Client: The target is a pyridoxamine 5'-phosphate oxidase N-terminal domain-containing protein from Eubacteriales: MKNLENVKKLFQDRESVKIFSTVSKEGEIHSIVAGSIMVIDDDTMAVAEVFMNTTCANLENNNKAALLAVKGMESYLVNATMQKRHTDGQLYDNVAKQFAAMNMQIKSVITFTIDKIYDESAGPNGGKQLF

Here is the starting nanobody, numbered sequentially along its chain: QVQLQESGGGLEQAGDSLRLSCAASGLTVSAYTMGWFRQAPGKEREFVAYIRGIDDSTYYTNSVKGRFTISRDNAKNTVYLQMNSLKPEDTAVYYCARSRSWVFLDDPEYVDYWGQGTQVTVSS

Modelled complex:
């Protein structure tokens, strides 16, 4: 997401609502609120797995996901493909440490490759593909 | 009580080295994105360096690359800035910061906590 600073800022804004969507084997869309969505670099997003049984079952069958951030009239959609579900290593350990400071335990950290980015803000640019 | 406290500032000559320390109390530096900003007289506070909480990757503004090194010591809950080959244009108040972002600290808007600042003055 090089040169897409507004997208990075909205996903990293603690007050934006972040939604994580997956698709079941039968084609059913499942969406959850996921405040742990993070931008890792220009090509990679991550989500901490806390309470995501259906979401993770969906990812085992279909590795496509949608990551959405919303604040007021501003919104961005990232279409992504799961890379890896991390249960150990430095990324997992460091994210788990931050969640532990909030009295929360995580099962994994799931990383995603960014496929496409859309501006979904209310207004004339809504639906425009940015990447 | 939550505090980031910088130390190690002072008066140096061009070409000298200096190490700044940022000791944290009441908050953790481990696994958090931590960094340094600086503010020269009459200028806005600018990004200098940060170290990512998730993997310890380091990032630097162009004017300090190859001269400055950020590091952390989790056991001492402390972040460092090693400043080599100092130039007069490095003269500023240096501020330690902790990011609200998991990853980025190249913009003051990411900062949750600021230190008090320590003066670095480099004479020709």
């Amino acid at each position: 997401m090089k040169n897409l600073e507004n997208v990075k800022k909205l996903f990293q804004d603690r007050e934006s609502v972040k939604i994580f969507s997956t698709v079941s084997k039968e084609g059913e869309i499942h969406s959850i609120v996921a405040g742990s969505i993070m931008v890792i670099d220009d090509d990679t997003m991550a989500v901490a797995e806390v309470f995501m049984n259906t979401t993770c079952a969906n990812l085992e069958n279909n590795n496509k996901a949608a990551l959405l951030a919303v604040k007021g009239m501003e919104s961005y959609l990232v279409n992504a493909t799961m890379q890896k579900r991390h249960t150990d290593g430095q990324l997992y350990d460091n994210v788990a440490k931050q969640f532990a400071a909030m009295n929360m335990q995580i099962k994994s950290v799931i990383t995603f490759t960014i496929d496409k980015i859309y501006d979904e803000s209310a207004g004339p640019n809504g639906g425009k593909q940015l990447f | 009580q939550v505090q980031l406290q910088e130390s190690g500032g002072g008066l140096e000559q061009a070409g000298d080295s200096l190490r700044l320390s940022c000791a944290a109390s009441g908050l953790t530096v481990s696994a958090y994105t931590m960094g340094w900003f600086r503010q020269a007289p009459g200028k806005e506070r600018e990004f200098v360096a940060y170290i990512r909480g998730i993997d310890d990757s380091t990032y630097y503004t162009n004017s300090v690359k190859g001269r400055f090194t950020i590091s952390r010591d989790n056991a001492k809950n402390t972040v460092y800035l090693q400043m080599n080959s100092l130039k007069p244009e490095d003269t500023a108040v240096y501020y330690c910061a902790r990011s609200r972002s998991w990853v980025f600290l190249d913009d003051p808007e990411y900062v949750d906590y600021w230190g008090q600042g320590t003066q670095v003055t480099v004479s020709s």

Consultant: All structures and binding effects discussed here are computed predictions, not measurements.

Client: What does R100->N + Y110->D do to the nanobody?

Consultant: It comes out behind in the prediction. In the parent, R100 rests against target R14 and Y110 against target Q12. The mutant has no reliable pose, so neither substitution can be singled out.

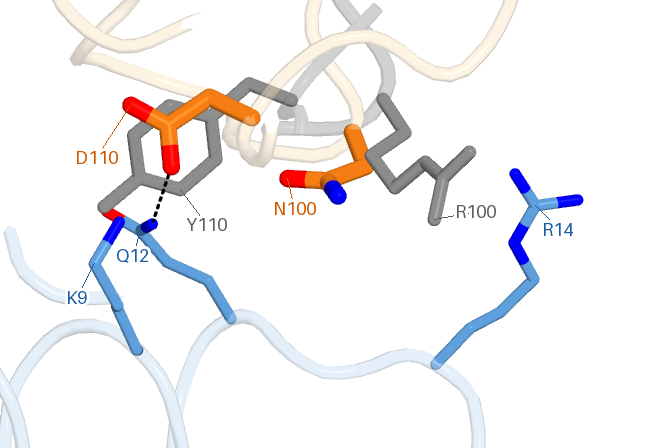
R100->N + Y110->D near target K9, Q12 and R14, with old side chains gray, new ones orange and target residues blue. These views use one predicted model apiece and draw its polar contacts as dashes; a bond that most other predictions lack is treated as absent in the text.

Client: And R52->T + V103->P?

Consultant: This is predicted to bind worse. The parent's R52 hydrogen bonds to the backbone of target I40, which V103 also touches. The mutant's placement is uncertain, but threonine may lack the reach, and proline may distort CDR3.

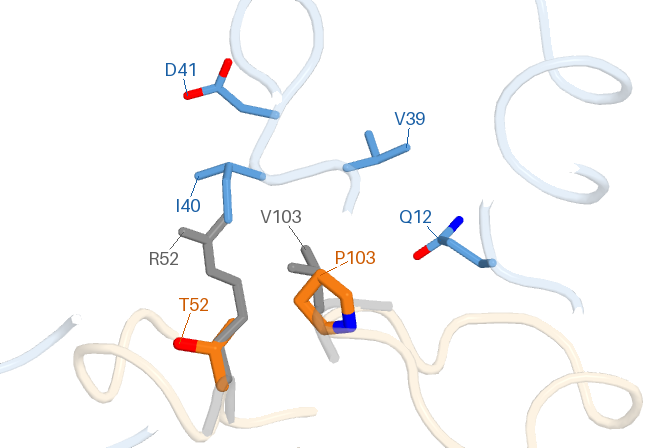
R52->T + V103->P overlaid on the parent's pose, near target Q12, V39, I40 and D41.

Client: What about R100->Y + S101->I?

Consultant: It comes out far ahead in the prediction and becomes the parent. The pose shifts: position 100 leaves target R14, and its tyrosine grazes target Q98 and M102. Where S101 hydrogen bonded to target Q12, I101 lies against target N94 and Q98, with a backbone hydrogen bond to Q98.

Binder R52 gains a bond to the target's V39 backbone, and binder Y32 and I54 gain packing, while A31 and G53 lose backbone bonds. A closer fit along the target helix may explain the gain, with credit going to the pair.

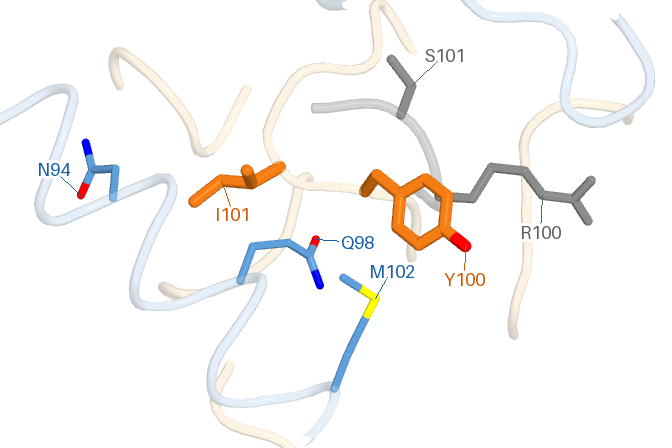
R100->Y + S101->I near target N94, Q98 and M102, with the old binder overlaid on the new pose.

Client: How does R52->S + I101->E fare?

Consultant: It is predicted to be severely damaging, and no dependable pose emerges. Serine probably cannot reach the target's V39 and I40 backbone as arginine does, and glutamate puts a charge where isoleucine sits against target N94 and Q98.

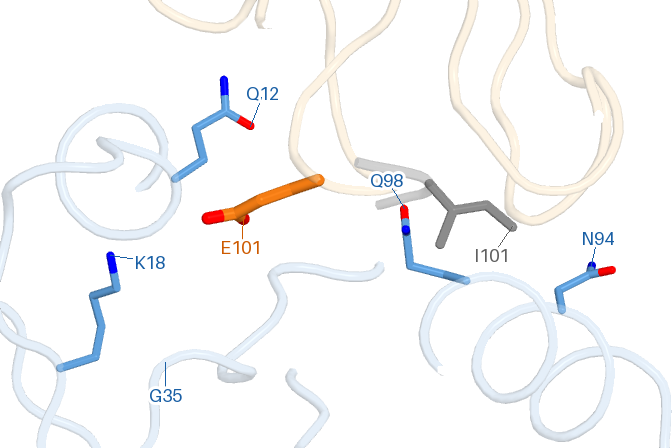
I101->E overlaid on the parent's pose, near target Q12, K18, G35, N94 and Q98.

Client: And I101->L + F104->Y?

Consultant: Predicted binding is much worse. The parent's F104 nestles against target K8, Q12 and V39, and its backbone bonds to Q12. An added hydroxyl may not fit there, and leucine's different branching may suit target N94 and Q98 poorly. Without a trustworthy pose, both are guesses.

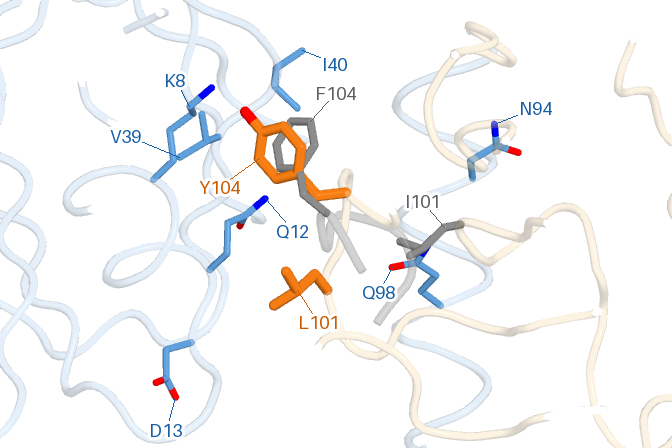
I101->L + F104->Y near target K8, Q12, D13, V39, I40, N94 and Q98.

Client: What happens with V29->I + D56->G + I101->P + F104->Y?

Consultant: The mutant falls far behind in the prediction, with no settled pose. Binder V29 and D56 have little target contact, so suspicion falls on the others. Proline at 101 removes the backbone NH and restricts the loop beside target Q98, while tyrosine again alters the ring beside target V39.

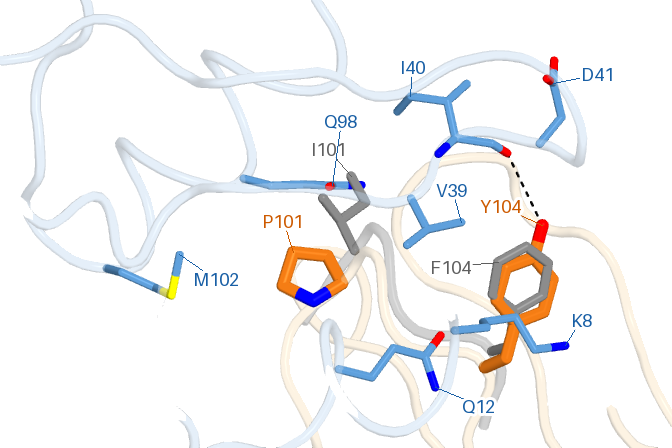
I101->P + F104->Y near target K8, Q12, V39, I40, D41, Q98 and M102.

Client: And A31->Q + I101->T?

Consultant: That is predicted to bind worse. Binder Q31 touches target K97 as alanine does. T101 still meets target N94 and Q98, but its backbone bond to Q98 is gone, and binder Y32 loses contact with target A101. Threonine keeps isoleucine's branching but may be too small or polar to seat the loop equally well.

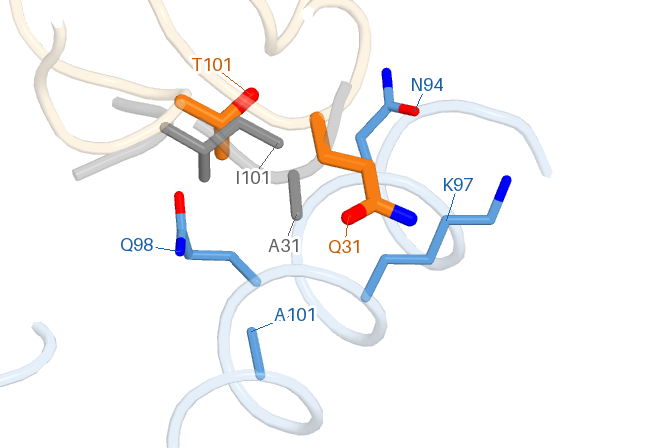
A31->Q + I101->T near target N94, K97, Q98 and A101.

Client: What of A31->T + V103->G + Y110->V + D112->E?

Consultant: Together they are predicted to be very damaging. The parent's A31 contacts target K97 and Y110 contacts target Q12, while V103 and D112 only brush the surface. Glycine might loosen CDR3, but the mutant cannot be placed reliably and the cause stays unresolved.

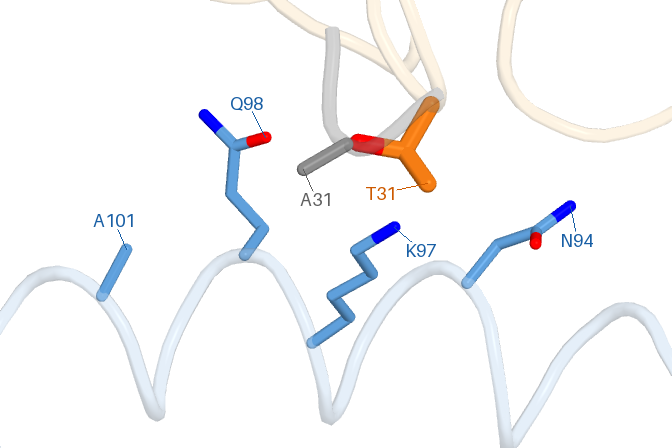
A31->T near target N94, K97, Q98 and A101.

Client: How about R52->S + I101->L?

Consultant: It comes out far behind in the prediction and lacks a clear pose. The pair puts at risk both R52's bonds to the target backbone and I101's fit against target N94 and Q98.

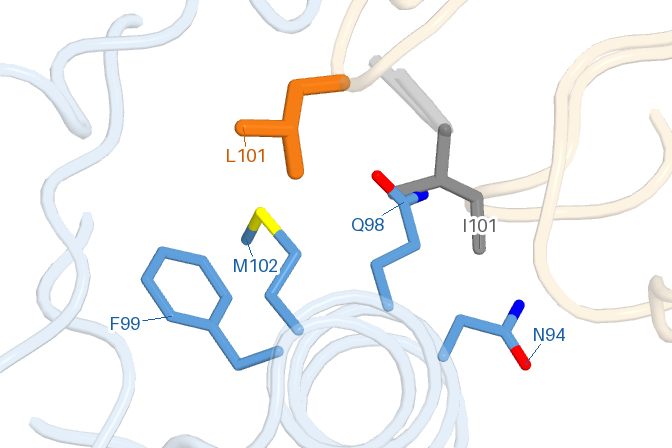
I101->L near target N94, Q98, F99 and M102.

Client: And E109->G + Y110->D?

Consultant: This pair is predicted to be advantageous and is carried forward. The parent's E109 sits near target D13, another negative charge, whereas glycine makes no steady contact. At 110, packing against target Q12 gives way to a hydrogen bond with it and a salt bridge to target K9.

Binder D106 also bridges to K9 and V103 settles against Q12, though Y32 loses target A101. Better charge matching plausibly helps. Y110->D also appeared in the losing pair with R100->N, so a combination's result is no verdict on each member.

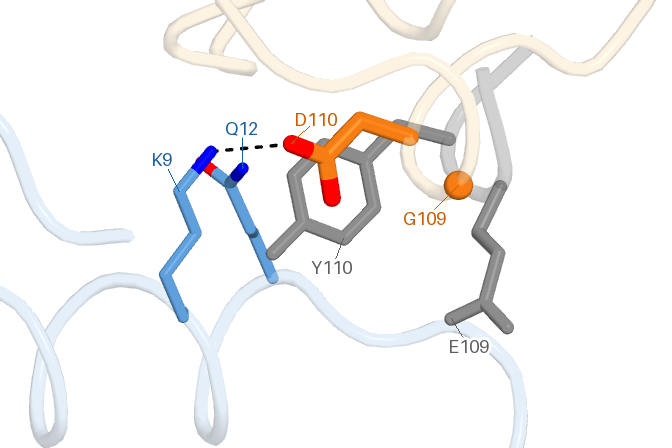
E109->G + Y110->D near target K9 and Q12.

Client: What does Y100->V + D110->Q do?

Consultant: It is predicted to bind far worse, with no reliable placement. In this parent, Y100 lies against target R14 and Q98, which valine may be too short to span. Glutamine at 110 can hydrogen bond, but has no charge to pair with target K9.

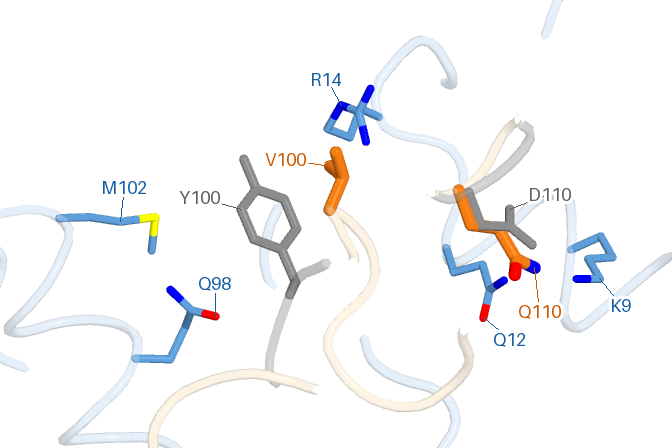
Y100->V + D110->Q overlaid on the parent's pose, near target K9, Q12, R14, Q98 and M102.

Client: And W102->E + V103->D?

Consultant: The prediction puts it far behind and leaves its pose uncertain. Binder W102 fits against target M38, Q98 and F99, and V103 against target Q12. Swapping a large ring for a carboxylate in that mostly nonpolar patch probably sacrifices packing and buries a charge.

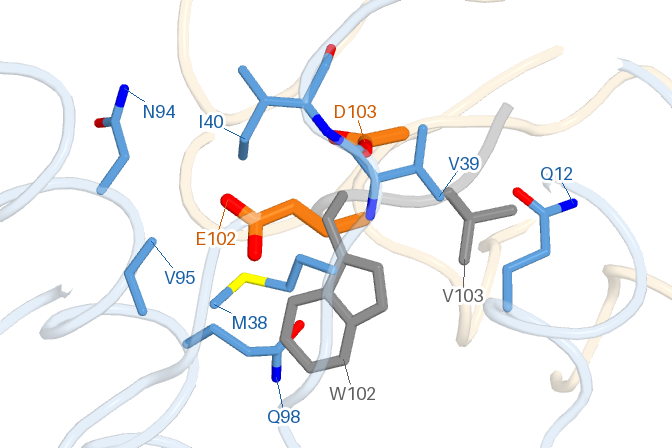
W102->E + V103->D overlaid on the parent's pose, near target Q12, M38, V39, I40, N94, V95 and Q98.

Client: What about G53->H + D110->E?

Consultant: It is predicted to be strongly damaging. Binder G53 hardly meets target N94, whereas H53 bonds to both N94 and Q98. E110 keeps the bond to target Q12 but moves its salt bridge from target K9 to K8.

The pose shifts and other contacts appear, yet binder R52 loses its bond to target V39, and I101 loses its N94 packing and Q98 bond. The new contacts apparently do not make up for those displaced.

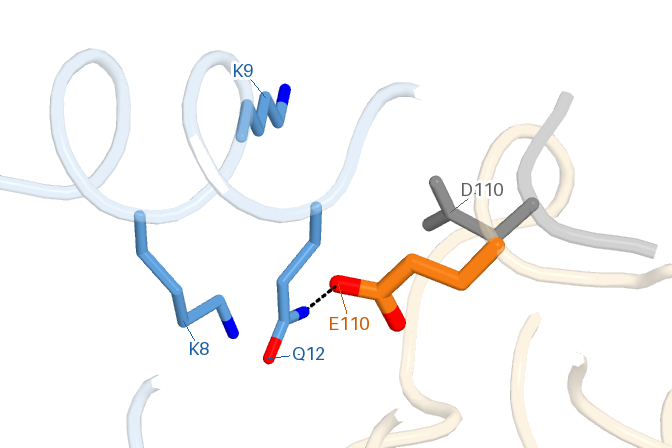
D110->E near target K8, K9 and Q12.

Client: And S99->R + V103->L?

Consultant: This mutant is predicted to bind much worse and finds no convincing pose. Binder S99 skims target R14, so arginine there could be repelled. Leucine might also crowd the spot where V103 meets target Q12.

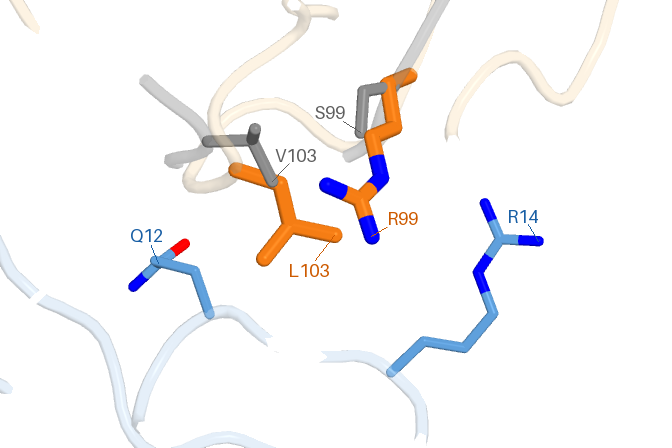
S99->R + V103->L near target Q12 and R14.

Client: How does S30->T + A31->T + V103->N + D112->T do?

Consultant: It comes out ahead in the prediction and becomes the parent. Binder T30 keeps the backbone bond to target K97 but loses serine's side-chain bond, and T31 still rests on K97. N103 meets target Q12 as valine did, and T112 stays marginal to target R14. Binder D110 gains packing against Q12 but loses its salt bridge to K9. These contacts do not explain the improvement.

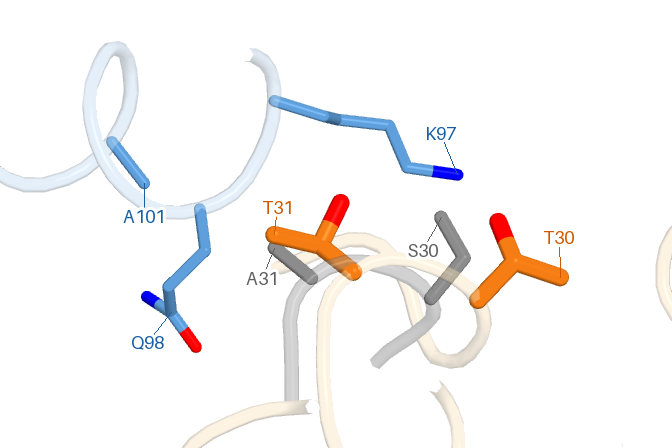
S30->T + A31->T near target K97, Q98 and A101.

Client: And R52->S + Y100->D?

Consultant: It is predicted to be highly damaging. No pose is dependable, but serine probably forfeits the bonds to the target's V39 and I40 backbone. Aspartate might attract target R14, yet it lacks the broad ring that Y100 lays against that residue.

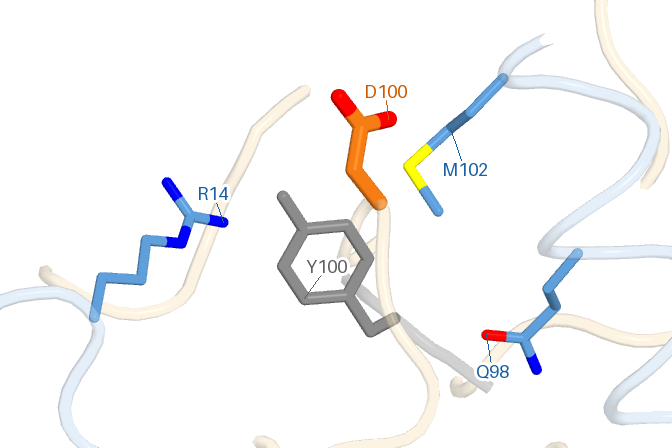
Y100->D near target R14, Q98 and M102.

Client: What about T31->I + R52->N?

Consultant: It lands far behind in the prediction, with its pose unresolved. Isoleucine adds bulk where T31 meets target K97. Asparagine can donate hydrogen bonds, but probably falls short of the target backbone that R52 reaches.

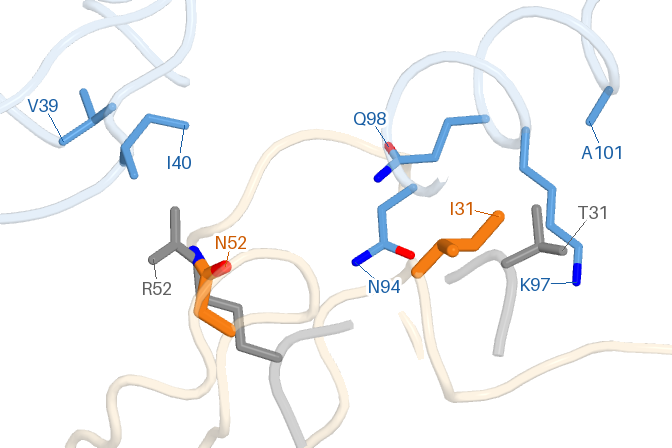
T31->I + R52->N near target V39, I40, N94, K97, Q98 and A101.

Client: And T31->V + R52->E?

Consultant: Predicted binding is far worse, again without a firm pose. Valine resembles threonine in shape beside target K97, making position 52 the likelier cause. Glutamate's carboxylate cannot donate hydrogen bonds to the backbone carbonyls of target V39 and I40.

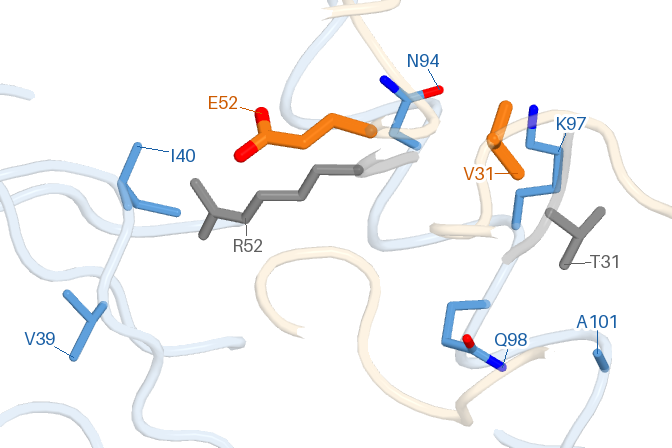
T31->V + R52->E overlaid on the parent's pose, near target V39, I40, N94, K97, Q98 and A101.

Client: Which design is best overall?

Consultant: The one carrying S30->T + A31->T + R100->Y + S101->I + V103->N + E109->G + Y110->D + D112->T. It has a confidently modelled interface and is predicted to bind far better than the start. Its sequence is: QVQLQESGGGLEQAGDSLRLSCAASGLTVTTYTMGWFRQAPGKEREFVAYIRGIDDSTYYTNSVKGRFTISRDNAKNTVYLQMNSLKPEDTAVYYCARSYIWNFLDDPGDVTYWGQGTQVTVSS

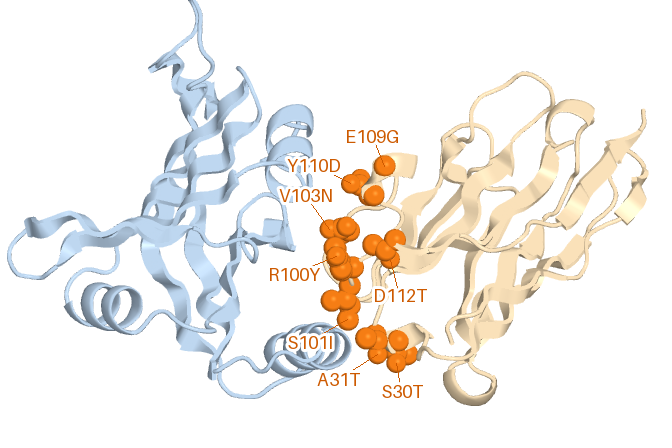
The final complex, with the target pale blue, the binder pale orange and side chains that differ from the start as orange spheres.

Client: So what does this target want from a binder?

Consultant: The predictions favor a CDR3 with aromatic and hydrophobic side chains at its core: Y100 against target R14, I101 against target N94 and Q98, W102 on target M38, Q98 and F99, and F104 on target V39. In CDR2, they favor a long hydrogen-bond donor, R52, reaching the target's V39 and I40 backbone, with I54 resting on target L91.

Around that core, they favor threonines at binder 30 and 31 beside target K97, acidic D106 and D107 facing target K9, and polar N103 and D110 at target Q12.

They argue against shortening R52, reshaping I101, putting charge at 101 or 102, enlarging G53, or leaving an acid at 109 near target D13. Every mutant combines substitutions, so these preferences at single positions remain inferences.